Researcher: The target is a Fic family protein, possibly a single domain of it: MIEELCDYVNERWNEKSPLHLASYVMWRLNWIHPFTDGNGRTSRAASYLILCVKLGYLLPGKLTIPEQISADKRPYYKALEEADIAWREGKIDLTAMKELLGSMLAAQLVAVHEDSKLGGE

The starting nanobody, numbered sequentially along its chain, is: QVQLQESGGGLVQPGGSLRLSCAASGRISDSGSYSWFRQAPGKEREFVAVAIWLLELTFYADSVQGRFTVSRDDAKNTVYLQMNSLKPEDTAVYYCAILARTSSGGVQLYWGQGTQVTVSS

Predicted starting complex, target first:
Amino acid sequence: MIEELCDYVNERWNEKSPLHLASYVMWRLNWIHPFTDGNGRTSRAASYLILCVKLGYLLPGKLTIPEQISADKRPYYKALEEADIAWREGKIDLTAMKELLGSMLAAQLVAVHEDSKLGGE
Amino acid sequence: QVQLQESGGGLVQPGGSLRLSCAASGRISDSGSYSWFRQAPGKEREFVAVAIWLLELTFYADSVQGRFTVSRDDAKNTVYLQMNSLKPEDTAVYYCAILARTSSGGVQLYWGQGTQVTVSS
Repeated sequence: MIEELCDYVNERWNEKSPLHLASYVMWRLNWIHPFTDGNGRTSRAASYLILCVKLGYLLPGKLTIPEQISADKRPYYKALEEADIAWREGKIDLTAMKELLGSMLAAQLVAVHEDSKLGGE
Repeated sequence: QVQLQESGGGLVQPGGSLRLSCAASGRISDSGSYSWFRQAPGKEREFVAVAIWLLELTFYADSVQGRFTVSRDDAKNTVYLQMNSLKPEDTAVYYCAILARTSSGGVQLYWGQGTQVTVSS
């Protein structure tokens, strides 16, 4: 099942949006549950890495997407469940996860900008 | 080094519209983060909007959602903020900001000098 995850990401690398691929890895790695422990942390780290690779730089700031999820997992668990429900019907539907990751990325970048000094130094 | 110049500010009556421009001295990258902030006298700098074109992501502060729109013109290296249904509370100096990639794989934050928007009867 890990091979299928990797094949999906590799085959669709240039077809699907970066938020779709990050959401897919976040959901699918948790769904496969390949490790005894650390599946949530590994899925979050892998998803975040995909975004950085797609953008071509390390996303700045301390309020990272993984930190936001760790601070409150309820919206994250809800987005995972919505993807699981769609999968029981044979569909990949990552709408909720993509919306969540998009909003968390925006919050991360807002925090970076709010911490900076006007006029640059 | 990237230089940013805002323009399009001015005096406008409540309910009116303005379009702010942010001209960049260098090429605007799809992977960069492009934002607008504002600062009213005696207040902290406040987030207005952020866009990452590569991700097709735009995000707005609650106070401007539905009234303000971020866009760009790649040919002119310019980012815009369309402001509709302006209120006295929108009175502020408006700043654009860009996160641009460095050669080391990180990012640098650049700020413009600001343009005054005054919404008054």

Modeller: All structures and binding outcomes here are predictions, with no affinity measurements behind them.

Researcher: What does R101F do in the binder's CDR3?

Modeller: It is predicted to bind far more weakly. R101 rests against target Y57, but with phenylalanine there is no reliable bound structure to inspect. A rigid aromatic ring may fit poorly where the flexible arginine lies. The starting design remains the template.

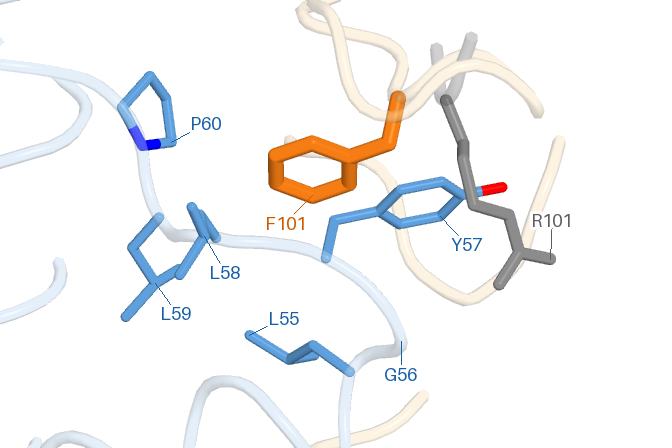
R101F near target Y57 and P60, with the old side chain gray, the new one orange and target residues blue. Dashes in these pictures mark polar contacts in a single prediction; a bond that most other predictions lack is treated as absent in the text.

Researcher: And G32R in CDR1, L57N in CDR2 and L99Y in CDR3 together?

Modeller: That design scores far below the template. Binder G32 grazes target Y57, L57 lies against target G102 and L105, and L99 meets target P60. The mutant cannot be placed on the target with confidence, and no single mutation can be blamed.

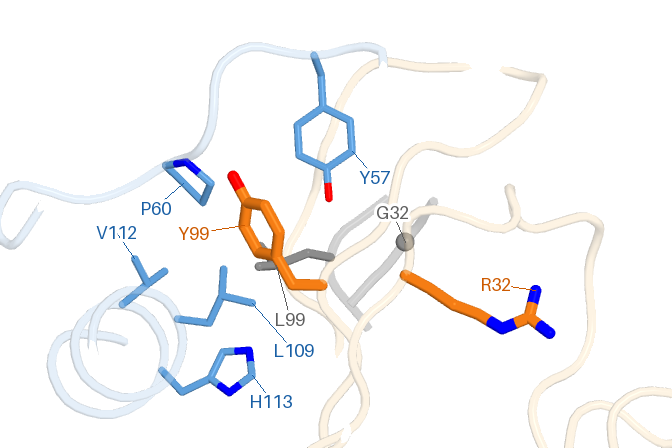
L99Y and G32R with target Y57, P60, L109, V112 and H113.

Researcher: What about S33A in CDR1?

Modeller: This is computed to be favorable and becomes the template. The serine only brushes target Y57, L109 and H113, and alanine still brushes Y57 and L109. The contacts don't explain the gain, though shedding a hydroxyl beside a nonpolar surface may help.

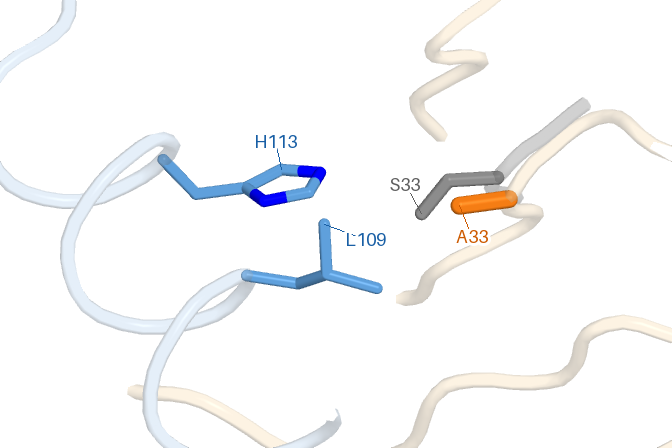
S33A beside target L109 and H113.

Researcher: How does L57F fare in CDR2?

Modeller: It is predicted to bind more tightly, so it is carried forward. Phenylalanine keeps leucine's contacts with target G102 and L105 and adds A106, while contacts elsewhere shift both ways. Glycine and alanine leave a helix face exposed, which a flat ring probably covers well.

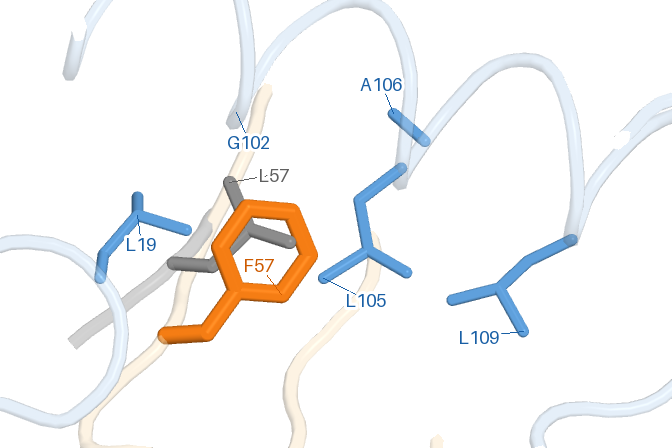
L57F with target L19, G102, L105, A106 and L109.

Researcher: Back in CDR3, what happens with L99F?

Modeller: It scores below the template. Leucine touches target P60 and V112, and the ring reaches H113 as well, but binder V107 loses its contact with P60. The extra bulk may disturb the loop's fit, so leucine stays.

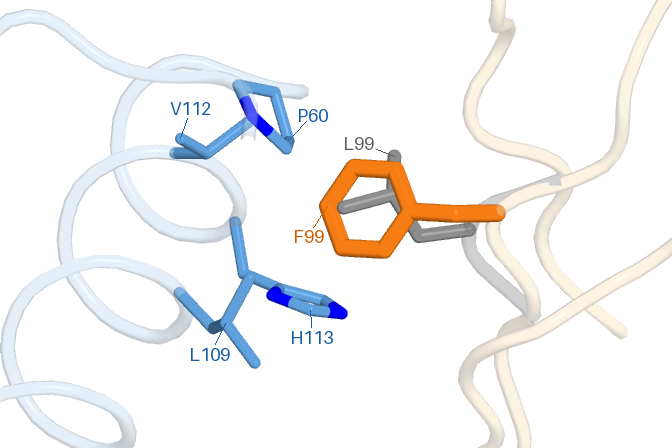
L99F among target P60, L109, V112 and H113.

Researcher: And L109D, also in the binder's CDR3?

Modeller: Predicted binding is essentially unchanged, and so is the template. Leucine leans on target H113, whereas aspartate touches and hydrogen-bonds to both H113 and S116. Binder S35 loses its own hydrogen bond to H113, however. That trade, plus the cost of stripping water from a carboxylate, may cancel the benefit.

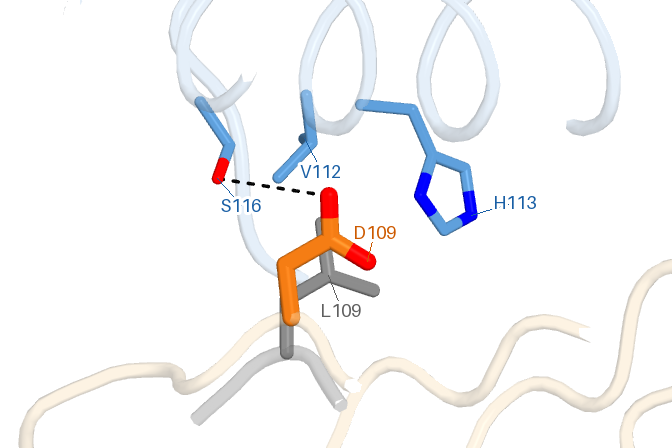
L109D beside target V112, H113 and S116.

Researcher: Suppose L109D comes with L54A in CDR2 and R101P in CDR3?

Modeller: The combination scores above the template and replaces it. D109 again bonds to target H113 and S116. A54 only skims target L55, which leucine pressed against. P101 keeps the contact with target Y57, gives up arginine's hydrogen bond to the target's G56 backbone, and may stiffen the loop. Since L109D alone is neutral, the gain presumably involves at least one of the others, but neither is isolated.

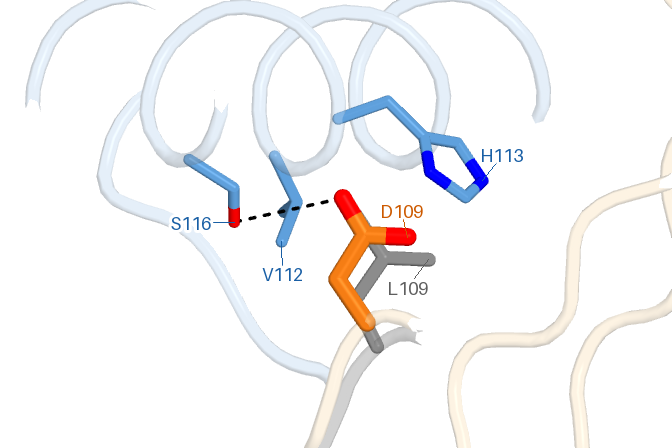
L109D in the combined design, with target V112, H113 and S116.

Researcher: What does L99Y do by itself on this template?

Modeller: It is predicted to bind more weakly. Leucine now nestles against target L109, V112 and H113, while tyrosine keeps only V112. Together with the phenylalanine result, this suggests the site suits a branched aliphatic side chain better than a ring.

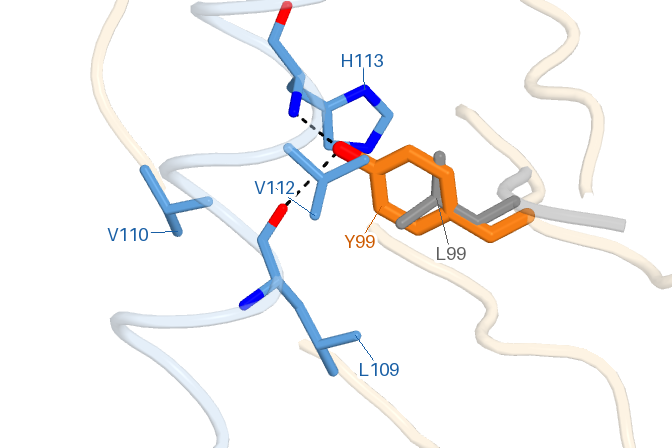
L99Y with target L109, V110, V112 and H113.

Researcher: What if F57L restores the original CDR2 residue?

Modeller: The reversal is computed to be unfavorable. Phenylalanine spans target L19, G102 and L105 here, and leucine holds only L105. This supports the idea that the ring's broader coverage matters, and F57 stays.

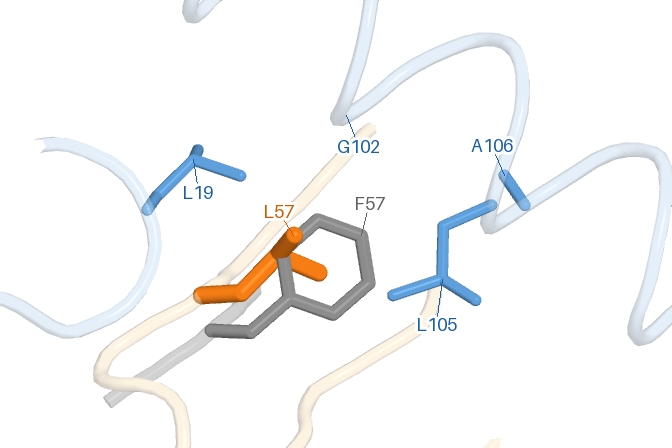
F57L against target L19, G102, L105 and A106.

Researcher: How about P101M in CDR3?

Modeller: It scores about level with the template, which keeps proline. Methionine extends the contact from target Y57 to L55 and P60, but binder S31 loses a backbone hydrogen bond to Y57. Proline's rigidity therefore seems dispensable, and a flexible chain is accommodated here.

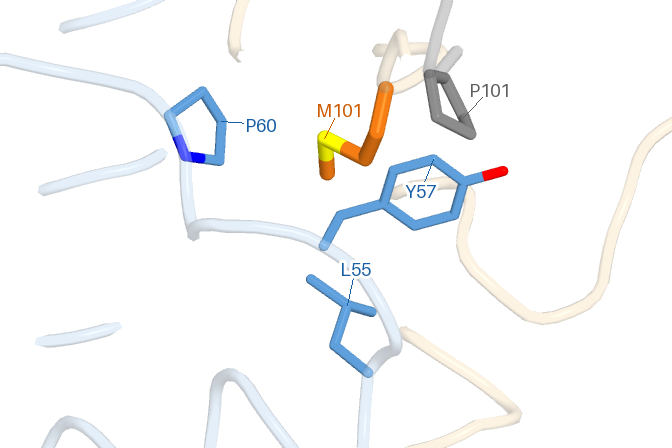
P101M near target L55, Y57 and P60.

Researcher: And V107T, further along that loop?

Modeller: This design is predicted to bind more weakly. Valine sits on target P60, and threonine touches Y57 too, with some rearrangement of CDR2 contacts. The two side chains have nearly the same shape, so the likely cost is a hydroxyl in a nonpolar spot.

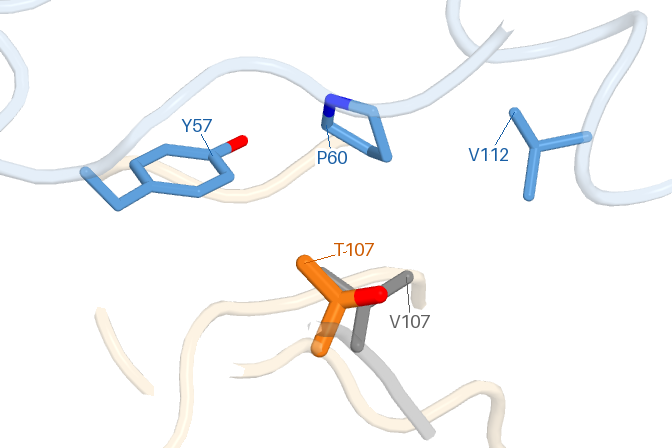
V107T with target Y57, P60 and V112.

Researcher: What does F57W give in CDR2?

Modeller: The prediction hardly moves, so phenylalanine is retained. Tryptophan keeps target L19, G102 and L105 and adds A106 and L109. Binder V50 and I52 lose their contacts with those same residues, so the larger ring appears merely to take over its neighbours' work.

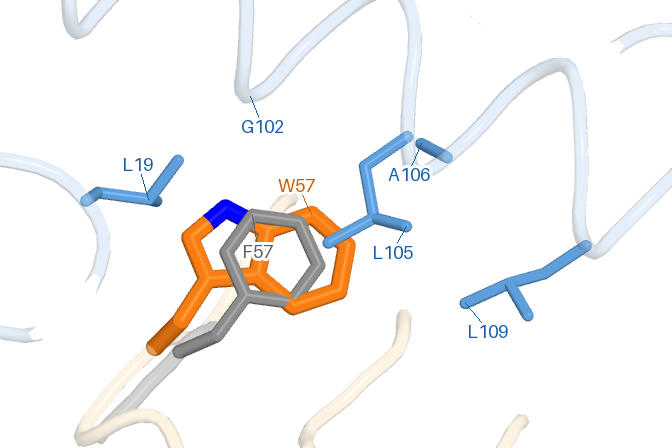
F57W across target L19, G102, L105, A106 and L109.

Researcher: And V107L in CDR3?

Modeller: It scores far below the template. Leucine touches target Y57 as well as P60, and binder E56 loses contact with target P18, which hardly explains so large a drop. Given the threonine result, the position may need both valine's compact shape and its nonpolar character.

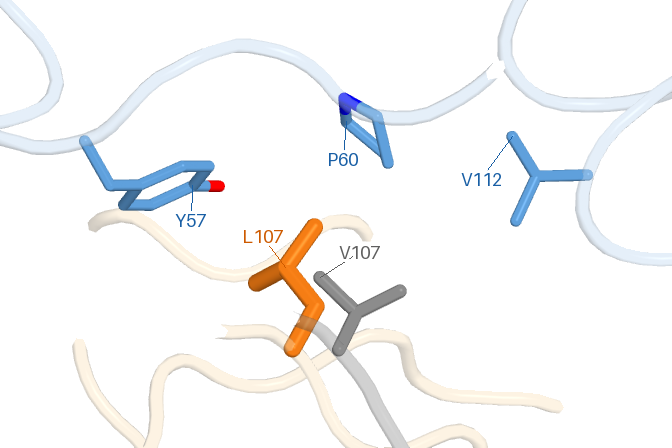
V107L beside target Y57, P60 and V112.

Researcher: What about A54V and F59I in CDR2, with D109G in CDR3?

Modeller: Together they are computed to be unfavorable. V54 makes firmer contact with target L55, while I59 keeps target G102 and A106 but lets go of S103. G109 forfeits the hydrogen bonds to target H113 and S116, although binder S35 regains its bond to H113. Any of these mutations could contribute.

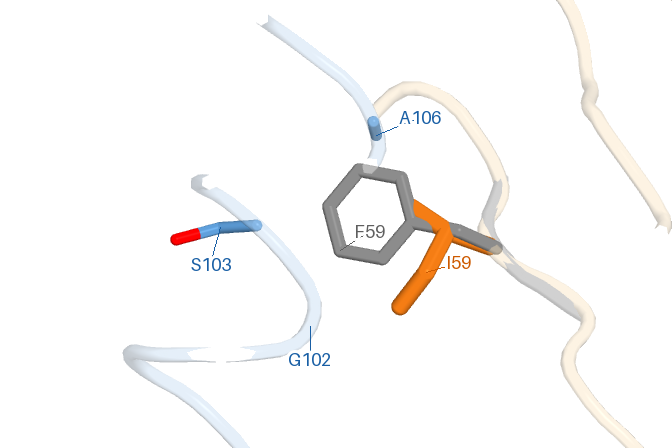
F59I over target G102, S103 and A106.

Researcher: And A54M alone?

Modeller: It makes no real difference to predicted binding. Methionine settles against target L55, where alanine only skims P18, K54 and L55. That added contact seems to be worth little, so alanine stays.

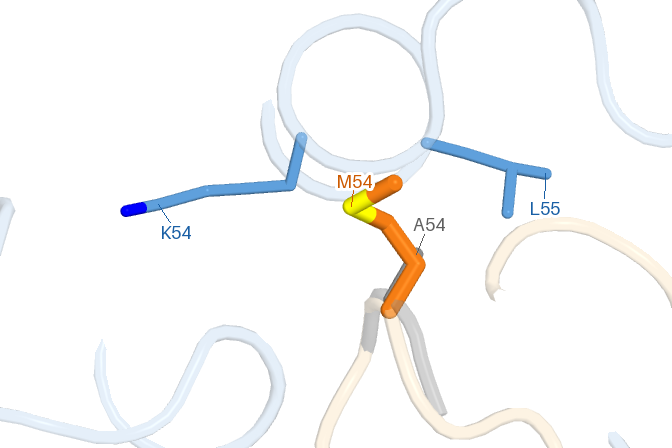
A54M next to target K54 and L55.

Researcher: Which design is best overall?

Modeller: The one carrying S33A, L54A, L57F, R101P and L109D. It is predicted to bind far more tightly than the start, with a confidently modelled interface. Its sequence is: QVQLQESGGGLVQPGGSLRLSCAASGRISDSGAYSWFRQAPGKEREFVAVAIWALEFTFYADSVQGRFTVSRDDAKNTVYLQMNSLKPEDTAVYYCAILAPTSSGGVQDYWGQGTQVTVSS

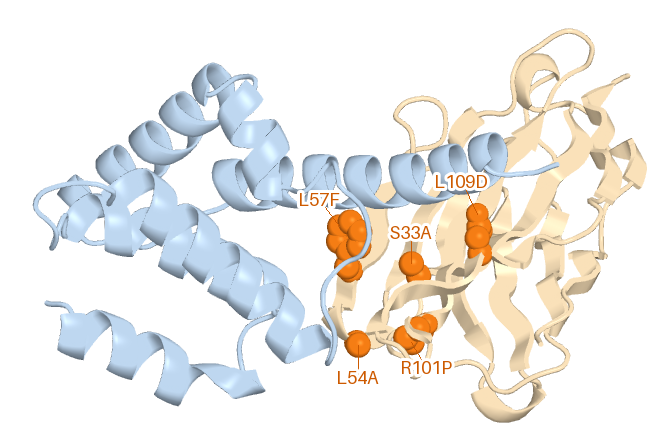
The final complex, with the target pale blue, the binder pale orange and side chains that differ from the start as orange spheres.

Researcher: So what does this target want from a binder?

Modeller: The predictions favor nonpolar cover along the target helix from G102 to H113, closely matched in shape. In the binder, that means an aromatic ring at 57, either phenylalanine or tryptophan, over target L19, G102 and L105. F59, V50, I52 and framework F37, F47 and W111 also line that helix, though none is tested alone. Alanine is preferred to serine at binder position 33.

In CDR3, the predictions favor leucine at 99 against target L109, V112 and H113, and valine at 107 on target P60. Binder D109 offers hydrogen bonds to target H113 and S116, without a computed gain by itself. Binder position 54 accepts alanine or methionine, and 101 accepts proline or methionine.

The substitutions to avoid are aromatic rings at 99, threonine or leucine at 107, and phenylalanine at 101, at least in the starting background. A side chain that touches more of the target often brings no predicted gain, especially when its neighbours lose contacts in exchange.